# Design review: a minibinder for a Limnohabitans hemerythrin-like protein

The target was a hemerythrin-like domain-containing protein from unclassified Limnohabitans, or possibly one domain of it.

Target sequence: MNTSTTSIHWSDDFLLGFGPMDETHQEFVSCIAAIQNAAPQDCLVLMDQLLEHATAHFQQEDDWMMATEFPPRTCHMDEHAAVLASITGVRELAIQGAPEKCLPLANELARWFPSHADHLDSALSHWMCKIKYDAKPLVFKRSVAHVTS

Starting binder: MSREAFLELHLKFTKSRYDMFMLYMELEEILEAAGGGEFEEEIKAIKKELKKMMKEVRKKIKELMKHYFKDMVFN

Predicted complex (target, then binder):
């Protein structure tokens, strides 16, 4: 199975329809891909960028979930915490002379993120649009709109 | 359990929890709009069971994530 060797690439399949989230997701995918394509000696600076982005990215989503009392917020925030702990731990290993640990982490983030986005972030995107009258899910370049009551 | 199996199981549990959450929200809408009418107590009972099941599934998702990421990068 060759899934661990394929670089993640942004596509419109990632779009969830909540603009601020879609923008941060595109940046997150870029951070992962950069590490997947880097030599080990370049990984520490890229891990710093990944950690900074993931910290801000997950904090923004956690703030939305807490402020709106998103019902499944605890499960979502638990995943964010687990991922941040892993990024932090691998960054520490890279500082201590094991930068080759960065690539396996990036590969596993690339495998994990699509499922996280499709199910956890999609629920949050739907929720955010529903509780704000002017924040309906964006139509992703499709010509058909759904009729909802 | 292999890493692939952990990820597959995580996908199944997160999808199941998403579906339960969407149903829970639909039942809330019914109660808000009309109060459930003659089925109000039954709808409330179903919501209670959904919330209980989502809580149990959350525990499994947390366990899977803990093992998936911790074992992957530190072994």
């Amino acid at each position: 199975m060759n899934t661990s060797t394929t670089s993640i690439h942004w596509s419109d399949d990632f779009l969830l329809g909540f603009g601020p989230m879609d923008e941060t997701h595109q940046e997150f995918v870029s951070c992962i891909a950069a590490i997947q394509n880097a030599a080990p000696q370049d990984c520490l600076v890229l891990m710093d960028q990944l950690l900074e982005h993931a910290t801000a990215h997950f904090q923004q989503e956690d703030d939305w979930m807490m402020a709106t009392e998103f019902p499944p917020r605890t499960c979502h925030m638990d995943e964010h915490a687990a991922v941040l702990a892993s990024i932090t731990g691998v960054r520490e290993l890279a500082i201590q002379g094991a930068p080759e640990k960065c690539l396996p982490l990036a590969n596993e983030l690339a495998r994990w993120f699509p499922s996280h986005a499709d199910h956890l972030d999609s629920a949050l995107s739907h929720w955010m649009c529903k509780i704000k009258y002017d924040a309906k899910p964006l139509v992703f370049k499709r010509s058909v709109a759904h009729v909802t009551s | 359990m292999s890493r692939e199996a952990f990820l597959e199981l995580h996908l199944k549990f997160t999808k199941s929890r998403y579906d339960m959450f969407m149903l829970y929200m639909e039942l809330e809408e019914i109660l808000e709009a009309a109060g459930g009418g003659e089925f109000e107590e039954e709808i409330k009972a179903i919501k209670k069971e959904l919330k209980k099941m989502m809580k149990e599934v959350r525990k499994k998702i947390k366990e899977l994530m803990k093992h998936y990421f911790k074992d992957m990068v530190f072994n």

All structures and binding effects described here were computed, and none was measured.

Variant 1. F21Y and K62L were applied to the starting design, the first incumbent. Binder Phe21, on helix 1, had rested against target Phe70, Pro71, Pro72 and Ala123, and Lys62, on helix 2, against target Asp78. The variant underperformed in silico. It could not be placed reliably on the target. A hydroxyl may have suited that nonpolar patch poorly, or leucine may have been a poor neighbor for aspartate.

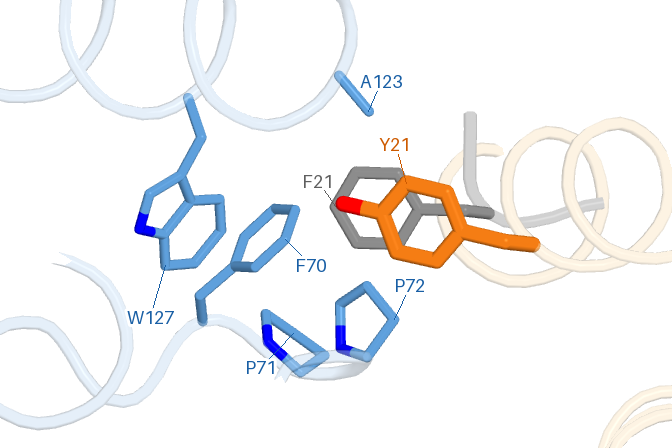
F21Y beside target Phe70, Pro71, Pro72 and Ala123, with the old side chain gray, the new one orange and target residues blue. These views use one predicted model apiece and draw its polar contacts as dashes; the description keeps to bonds found in a majority of the models.

Variant 2. L7Q and E29D changed helix 1, where Leu7 had leaned on target Arg111 and Glu29 had formed a salt bridge with target Lys130. The pair was predicted to diminish binding, and the binding mode became uncertain. Glutamine offered less nonpolar surface to the arginine's stem, while aspartate kept the charge but shortened its reach. Either could have mattered.

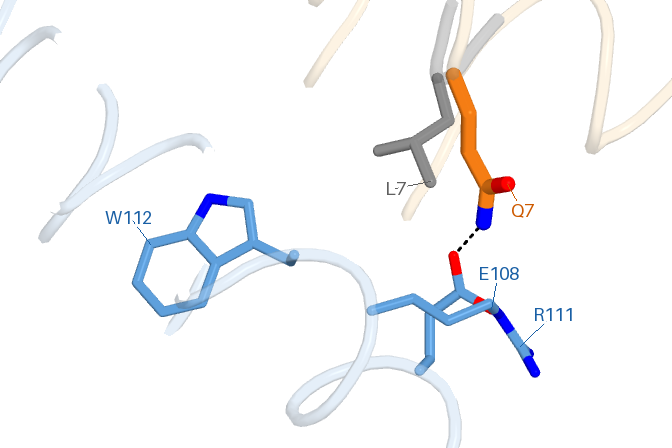
L7Q near target Glu108, Arg111 and Trp112.

Variant 3. L11V, M22I, R58K and F69Y came together. Leu11 and Met22 had touched target His119 and His126, respectively, and Arg58 had met target Thr74 and Cys75 while pairing with Asp78. Phe69 had nestled among target Val83, Ser86, Glu108, Leu109 and Trp112. This combination underperformed in silico and gave no dependable complex. Crowding by the new hydroxyl at 69 was one possibility, the lower helix propensity of valine and isoleucine another.

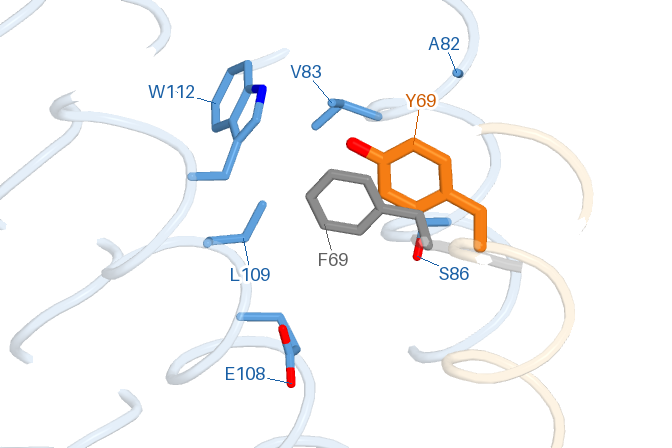
F69Y among target Val83, Ser86, Glu108, Leu109 and Trp112.

Variant 4. Y18S, F21W, Y68H and F69T replaced aromatics on both helices. Tyr18 had covered target His119, Ser122 and Ala123, and Tyr68 had hydrogen-bonded to target Glu108. Phe21 and Phe69 had occupied the target's Pro72 and Val83 patches. The set was predicted to diminish binding, with no trustworthy placement. Serine and threonine probably left gaps, and tryptophan may have been too bulky.

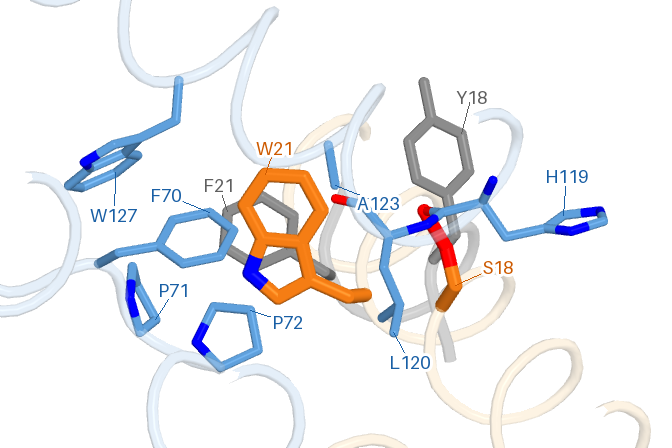
F21W and Y18S near target Phe70, Pro72, His119 and Ala123.

Variant 5. The mutations were L11E, M25E, K60M and M65K. Leu11 had contacted target His119, Met25 target Trp127, and Met65 target Glu79 and Trp112, while Lys60 had no lasting partner. In silico, the variant underperformed the incumbent, and its position was unresolved. Putting charges where methionines had covered the target's tryptophans plausibly cost hydrophobic contact.

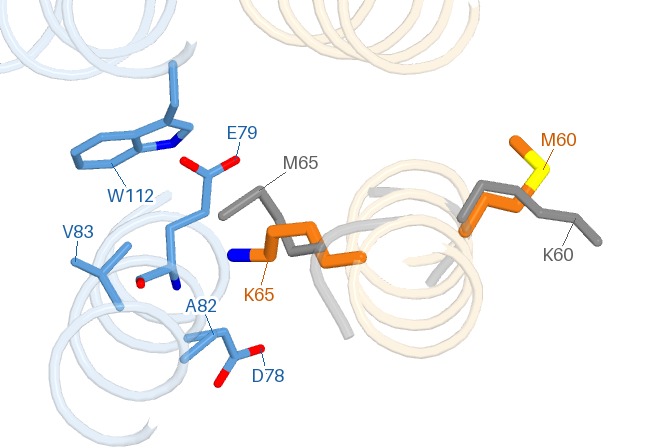
M65K and K60M, overlaid on the incumbent's pose, with target Asp78, Glu79, Val83 and Trp112.

Variant 6. L7F altered the binder's contact with target Arg111. It came with M65T, F69L and V73T, along the stretch of helix 2 that had met target Trp112, Val83 and Leu105. Together they were predicted to diminish binding. No reliable arrangement emerged, perhaps because the smaller or more polar residues on helix 2 covered that largely hydrophobic surface less well.

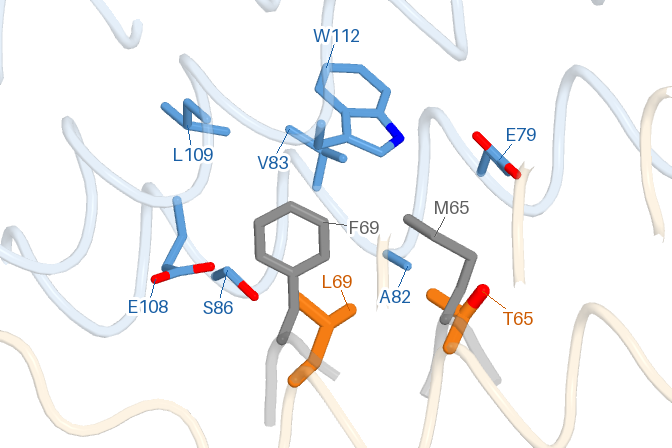
F69L and M65T, overlaid on the incumbent's pose, near target Glu79, Val83, Leu109 and Trp112.

Variant 7. Y18D and Y68Q replaced the tyrosines that had lain against target His119, Ser122 and Ala123 and against target Glu108, respectively. The result underperformed in silico and could not be positioned with confidence. Both replacements could still form hydrogen bonds, which suggested that ring surface or reach mattered at one or both sites.

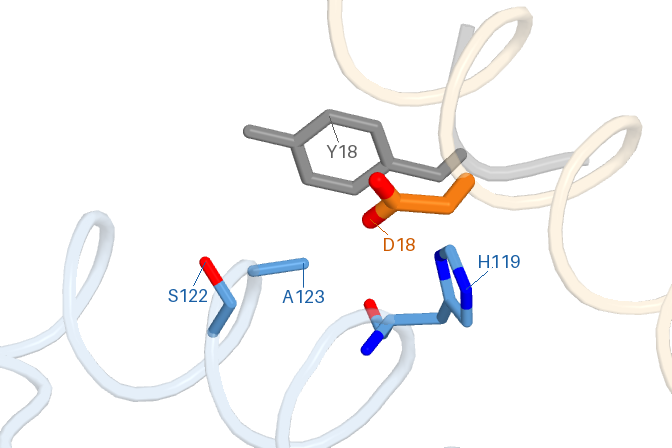
Y18D beside target His119, Ser122 and Ala123.

Variant 8. R3W, L7N, Y18F and K70M were combined. Arg3 and Lys70 had only grazed target Glu108 and Ser86, Leu7 had lain along target Arg111, and Tyr18 had covered the target's His119 patch. The variant matched the incumbent in silico and was not kept. It sat differently, however: Trp3 met target Pro72, Asn7 brushed Pro72 and Cys75, and Met70 had no steady partner. Phe18 took over Phe69's former site around target Val83, Leu109 and Trp112, hinting that this site attracted a phenyl ring in either pose.

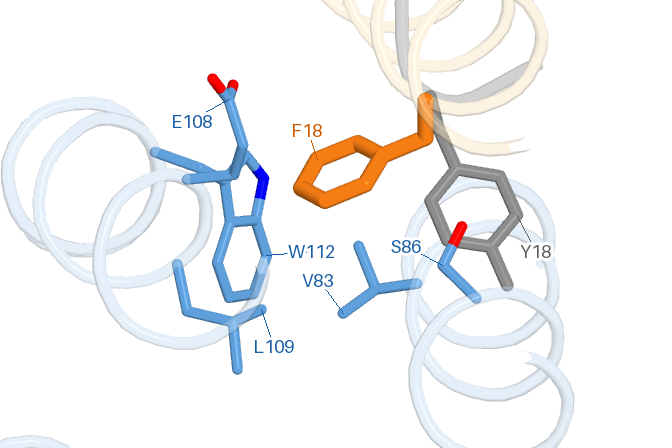
Y18F among target Val83, Ser86, Glu108, Leu109 and Trp112, with the old binder overlaid on the new pose.

Variant 9. K15E, I61L, M65K and M72F were tested together. Lys15 had touched target His119, Ile61 target Cys75, Met65 target Glu79 and Trp112, and Met72 target Pro104, Leu105 and Glu108. They were predicted to diminish binding, and the complex was poorly defined. Lysine at 65 had also appeared in variant 5, making it a suspect alongside the charge reversal at 15.

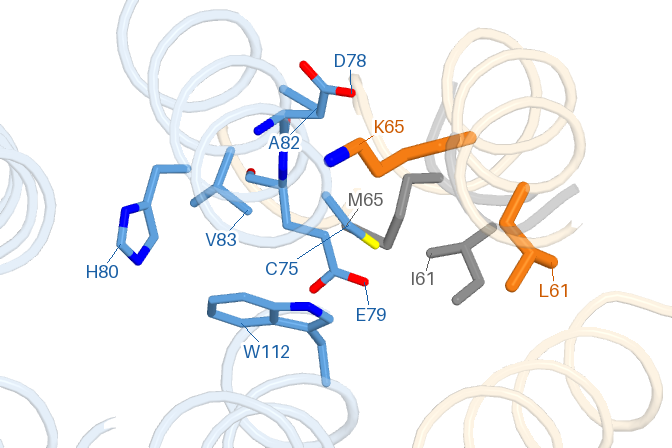
M65K and I61L, overlaid on the incumbent's pose, near target Cys75, Glu79 and Trp112.

Variant 10. This variant carried R17F, M20Y, R58K and M72F. Arg17 had lain over target Pro72 and Cys75, and Met20 had made no regular contact. Arg58 had bridged to target Asp78, and Met72 had met target Pro104, Leu105 and Glu108. The variant outperformed in silico by a wide margin and became the incumbent, with all four mutations carried forward. Phe17 reached target Pro72 and Leu120, Lys58 hydrogen-bonded to target Thr74, Phe72 rested on target Glu108, and Tyr20 stayed unengaged. Helix 1 gained contacts with target Ser115, His116 and His119, although Phe21 lost target Pro71 and Phe69 lost target Trp112. Exchanging a charge for a hydrophobe at 17 was a plausible explanation, but was never tested alone.

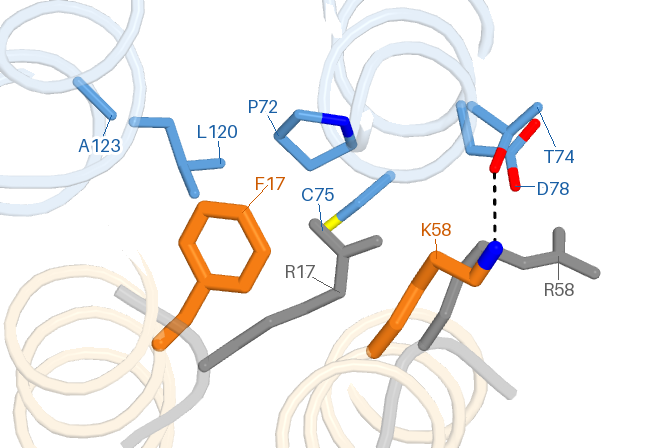
R58K and R17F near target Pro72, Thr74, Cys75, Asp78 and Leu120.

Variant 11. E8K changed a residue with no stable target partner, and F74E replaced a ring that had spanned target Ser86, Gly89, Val90 and Leu93. The pair was predicted to diminish binding sharply. Neither new residue held on to the target, and binder Arg3 and His10 lost contacts, while Phe69 and Phe72 regained some. Losing the ring from a mostly nonpolar patch was the likelier cause.

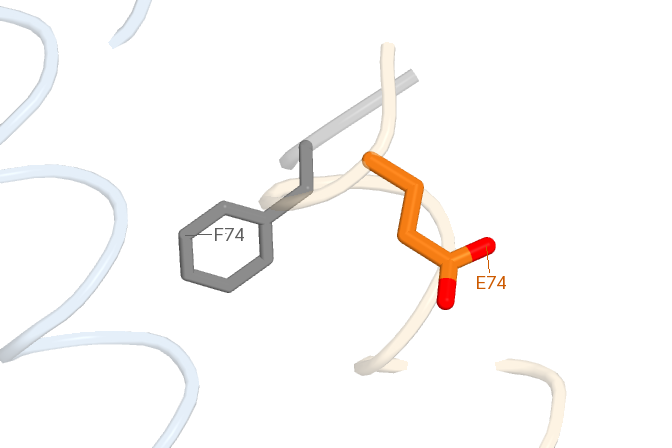
F74E, with the old binder overlaid on the new pose and no target residue near enough to draw.

Variant 12. L7Q, M25R, E32R and Y68F were introduced. Leu7 had touched target Arg111, Met25 had met target Trp127 and Lys130, and Glu32 had paired with that lysine. Tyr68 had hydrogen-bonded to both the side chain and backbone of target Glu108. The variant underperformed badly in silico, with no credible binding mode. The arginines may have repelled target Lys130, and phenylalanine lacked the hydroxyl for bonding to Glu108.

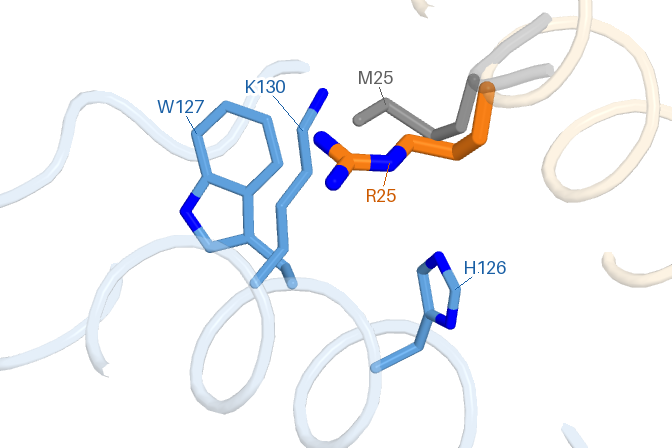
M25R, overlaid on the incumbent's pose, beside target His126, Trp127 and Lys130.

Variant 13. Y18R and M65E changed residues that had covered target His119, Ser122 and Ala123, and target Glu79 and Trp112, respectively. They were predicted to diminish binding greatly, and no placement was convincing. Both put a charge into a packed contact, and Glu65 would probably have faced the like charge of target Glu79.

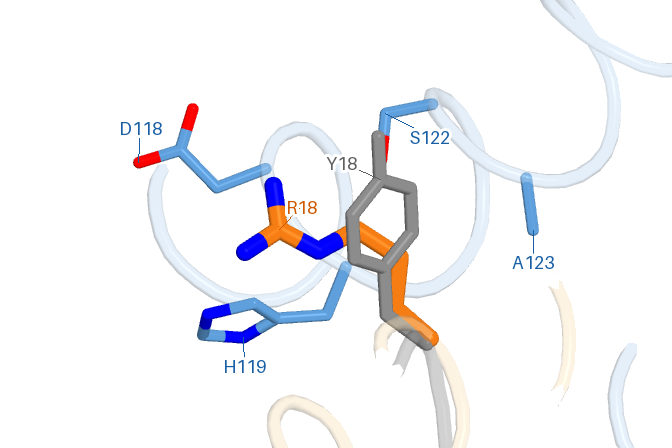
Y18R near target Asp118, His119, Ser122 and Ala123.

Variant 14. E28L and L31E altered helix 1 at residues that had made no sustained contact with the target. The variant outperformed in silico, and both mutations passed into the new incumbent. Leu28 just brushed target Trp127, and Glu31 remained free. A little more nonpolar cover may have helped, but the contacts did not really explain the gain.

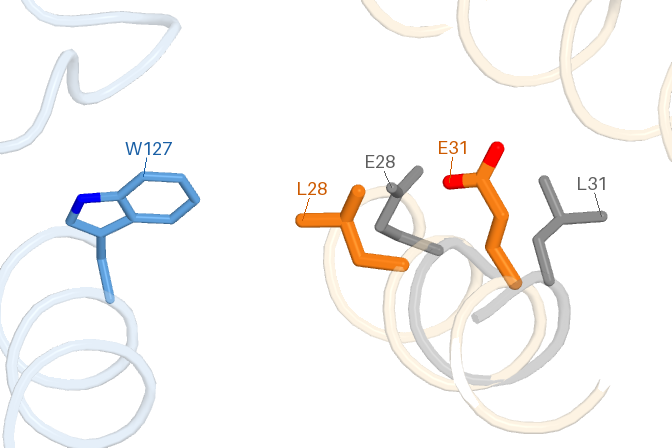
E28L and L31E with target Trp127.

Variant 15. L11G and K15E changed neighboring turns of helix 1. Leu11 had rested on target Ser115 and His119, and Lys15 had lain against His119 with a backbone hydrogen bond to it. The combination was predicted to diminish binding. Gly11 kept only faint contact, whereas Glu15 retained the lysine's interactions. Glycine may have loosened the helix, or the reversed charge may have suited this region less well.

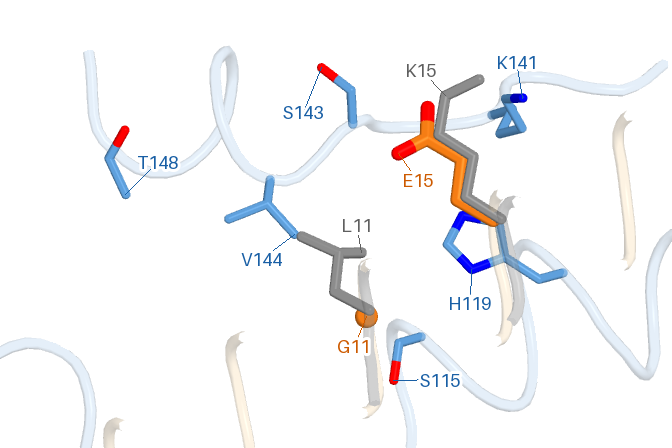
K15E and L11G near target Ser115, His119 and Lys141.

Variant 16. L11Q and F17M replaced the leucine on target Ser115 and His119 and the phenylalanine on target Pro72 and Leu120. Predicted to boost binding, both were carried forward into a new incumbent. Met17 kept the ring's partners and added target Cys75, and Phe21 recovered target Pro71. Gln11 made only glancing contact, and His10 lost its hydrogen bond to target Ser115 and its contact with His116. Flexible methionine may have fitted better, and glutamine suits a helix better than glycine does, but their effects were not separated.

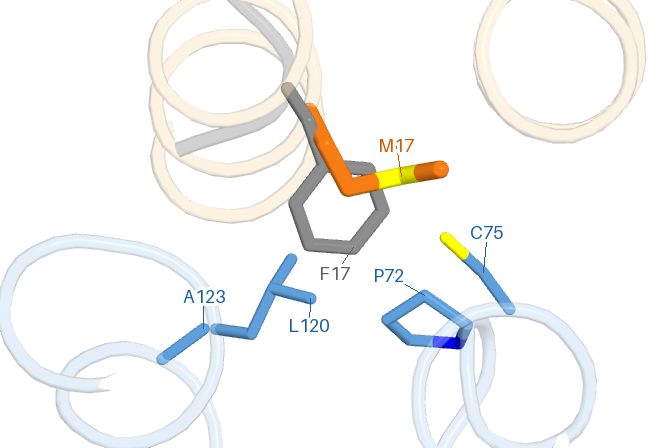
F17M among target Pro72, Cys75, Leu120 and Ala123.

Variant 17. K15E, M17F, F21Y and F74L came next. Lys15 had met target His119, and Met17 target Pro72, Cys75 and Leu120. Phe21 had touched target Phe70, Pro71, Pro72, Ala123 and Trp127, and Phe74 the target's Val90 patch. In silico the variant underperformed heavily. Glu15 kept its contacts, but Phe17 lost target Cys75, Tyr21 lost target Pro71 and Trp127, and Leu74 only skimmed its patch. Binder Tyr24 and Tyr68 also gave up interactions. Poorer packing at several sites probably added up.

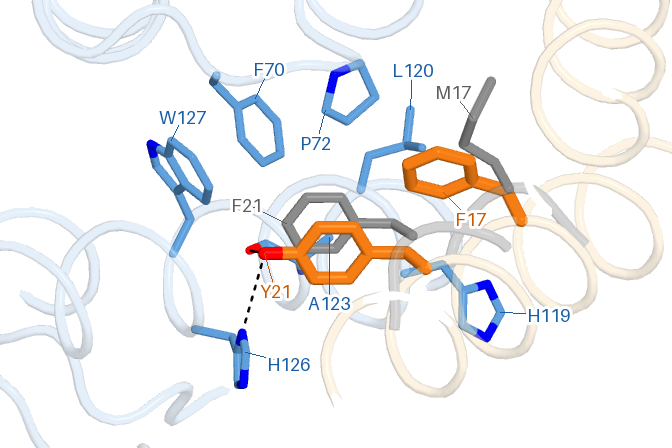
F21Y and M17F near target Phe70, Pro72, Leu120, Ala123 and Trp127.

Variant 18. K58A and F72Y changed helix 2, where Lys58 had hydrogen-bonded to target Thr74 and touched Cys75, and Phe72 had rested on target Glu108. The variant ran level with the incumbent in silico and was not adopted. Ala58 kept only target Cys75, and Tyr72 still met Glu108. The Thr74 bond appeared dispensable, unless tyrosine had offset its loss.

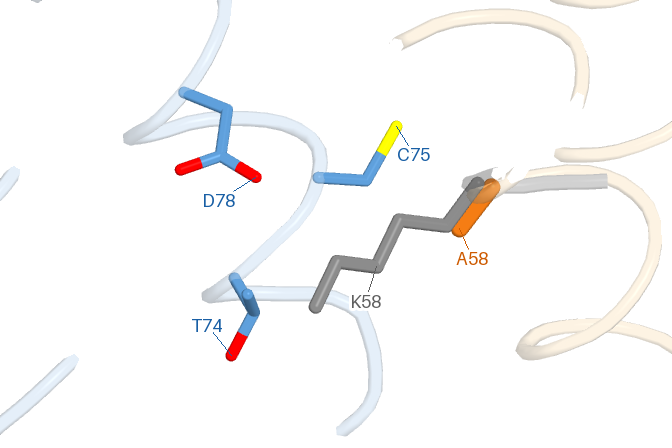
K58A beside target Thr74, Cys75 and Asp78.

Variant 19. M17I, F21M, K58Q and F72H were combined. Met17 and Phe21 had shared the nonpolar surface around target Pro72, Lys58 had bonded to target Thr74, and Phe72 had touched target Glu108. Predicted binding was essentially unchanged, so the incumbent stayed. Ile17 lost target Cys75, Met21 kept all of the ring's partners, Gln58 hydrogen-bonded to the target backbone at Thr74 and Cys75, and His72 remained on Glu108. Elsewhere, gains on helix 1 accompanied losses on helix 2, including Lys62's salt bridge to target Asp78. Keeping 17 and 21 nonpolar probably preserved the fit.

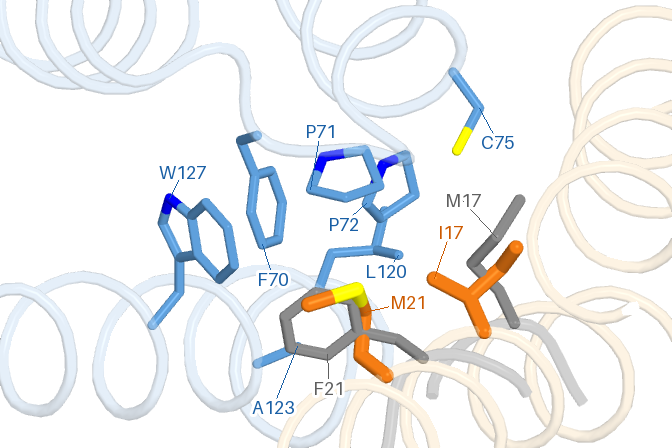
F21M and M17I among target Phe70, Pro71, Pro72, Leu120, Ala123 and Trp127.

The best design overall was variant 16, which differed from the start by L11Q, R17M, M20Y, E28L, L31E, R58K and M72F. It far outperformed the starting design in silico, and its interface was predicted with confidence.

Final binder: MSREAFLELHQKFTKSMYDYFMLYMELLEIEEAAGGGEFEEEIKAIKKELKKMMKEVKKKIKELMKHYFKDFVFN

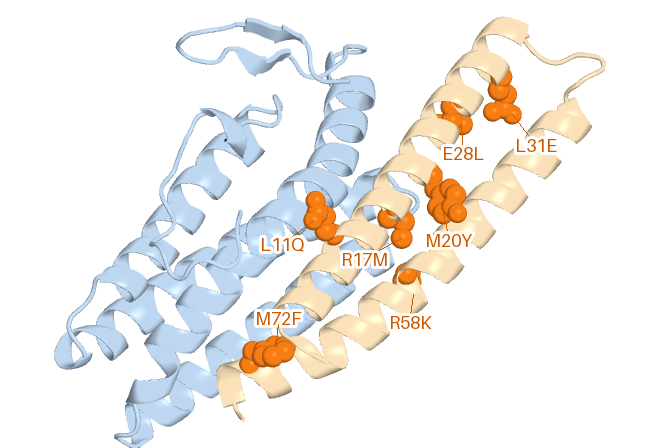
The final complex, with the target pale blue, the binder pale orange and the side chains that differ from the start as orange spheres.

The predictions favored two binder helices covering the target's nonpolar patches, though every variant mixed mutations and single-site preferences remained inferences. On helix 1, they favored a hydrophobe at 17, such as methionine, against target Pro72, Cys75 and Leu120, and phenylalanine or methionine at 21 between target Phe70 and Trp127. The best design also kept Tyr18 over target His119 and Ala123, Met25 on target Trp127, Leu7 on target Arg111 and Lys15 beside target His119.

On helix 2, the predictions favored Met65 against target Trp112, Phe69 among target Val83, Leu105 and Leu109, and Phe74 over target Val90 and Leu93. Tyr68 supplied hydrogen bonds to target Glu108, while His10 bonded to target Glu79 and Lys62 paired with target Asp78. Positions 58 and 72 were more forgiving, accepting lysine, alanine or glutamine at the first and phenylalanine, tyrosine or histidine at the second.

The changes to avoid, as far as the predictions showed, were charges at binder positions 18, 25, 65 or 74, glutamate at 15, glycine at 11, tyrosine or tryptophan at 21, and replacement of Met65, Tyr68, Phe69 or Phe74. Each appeared only in variants predicted to diminish binding.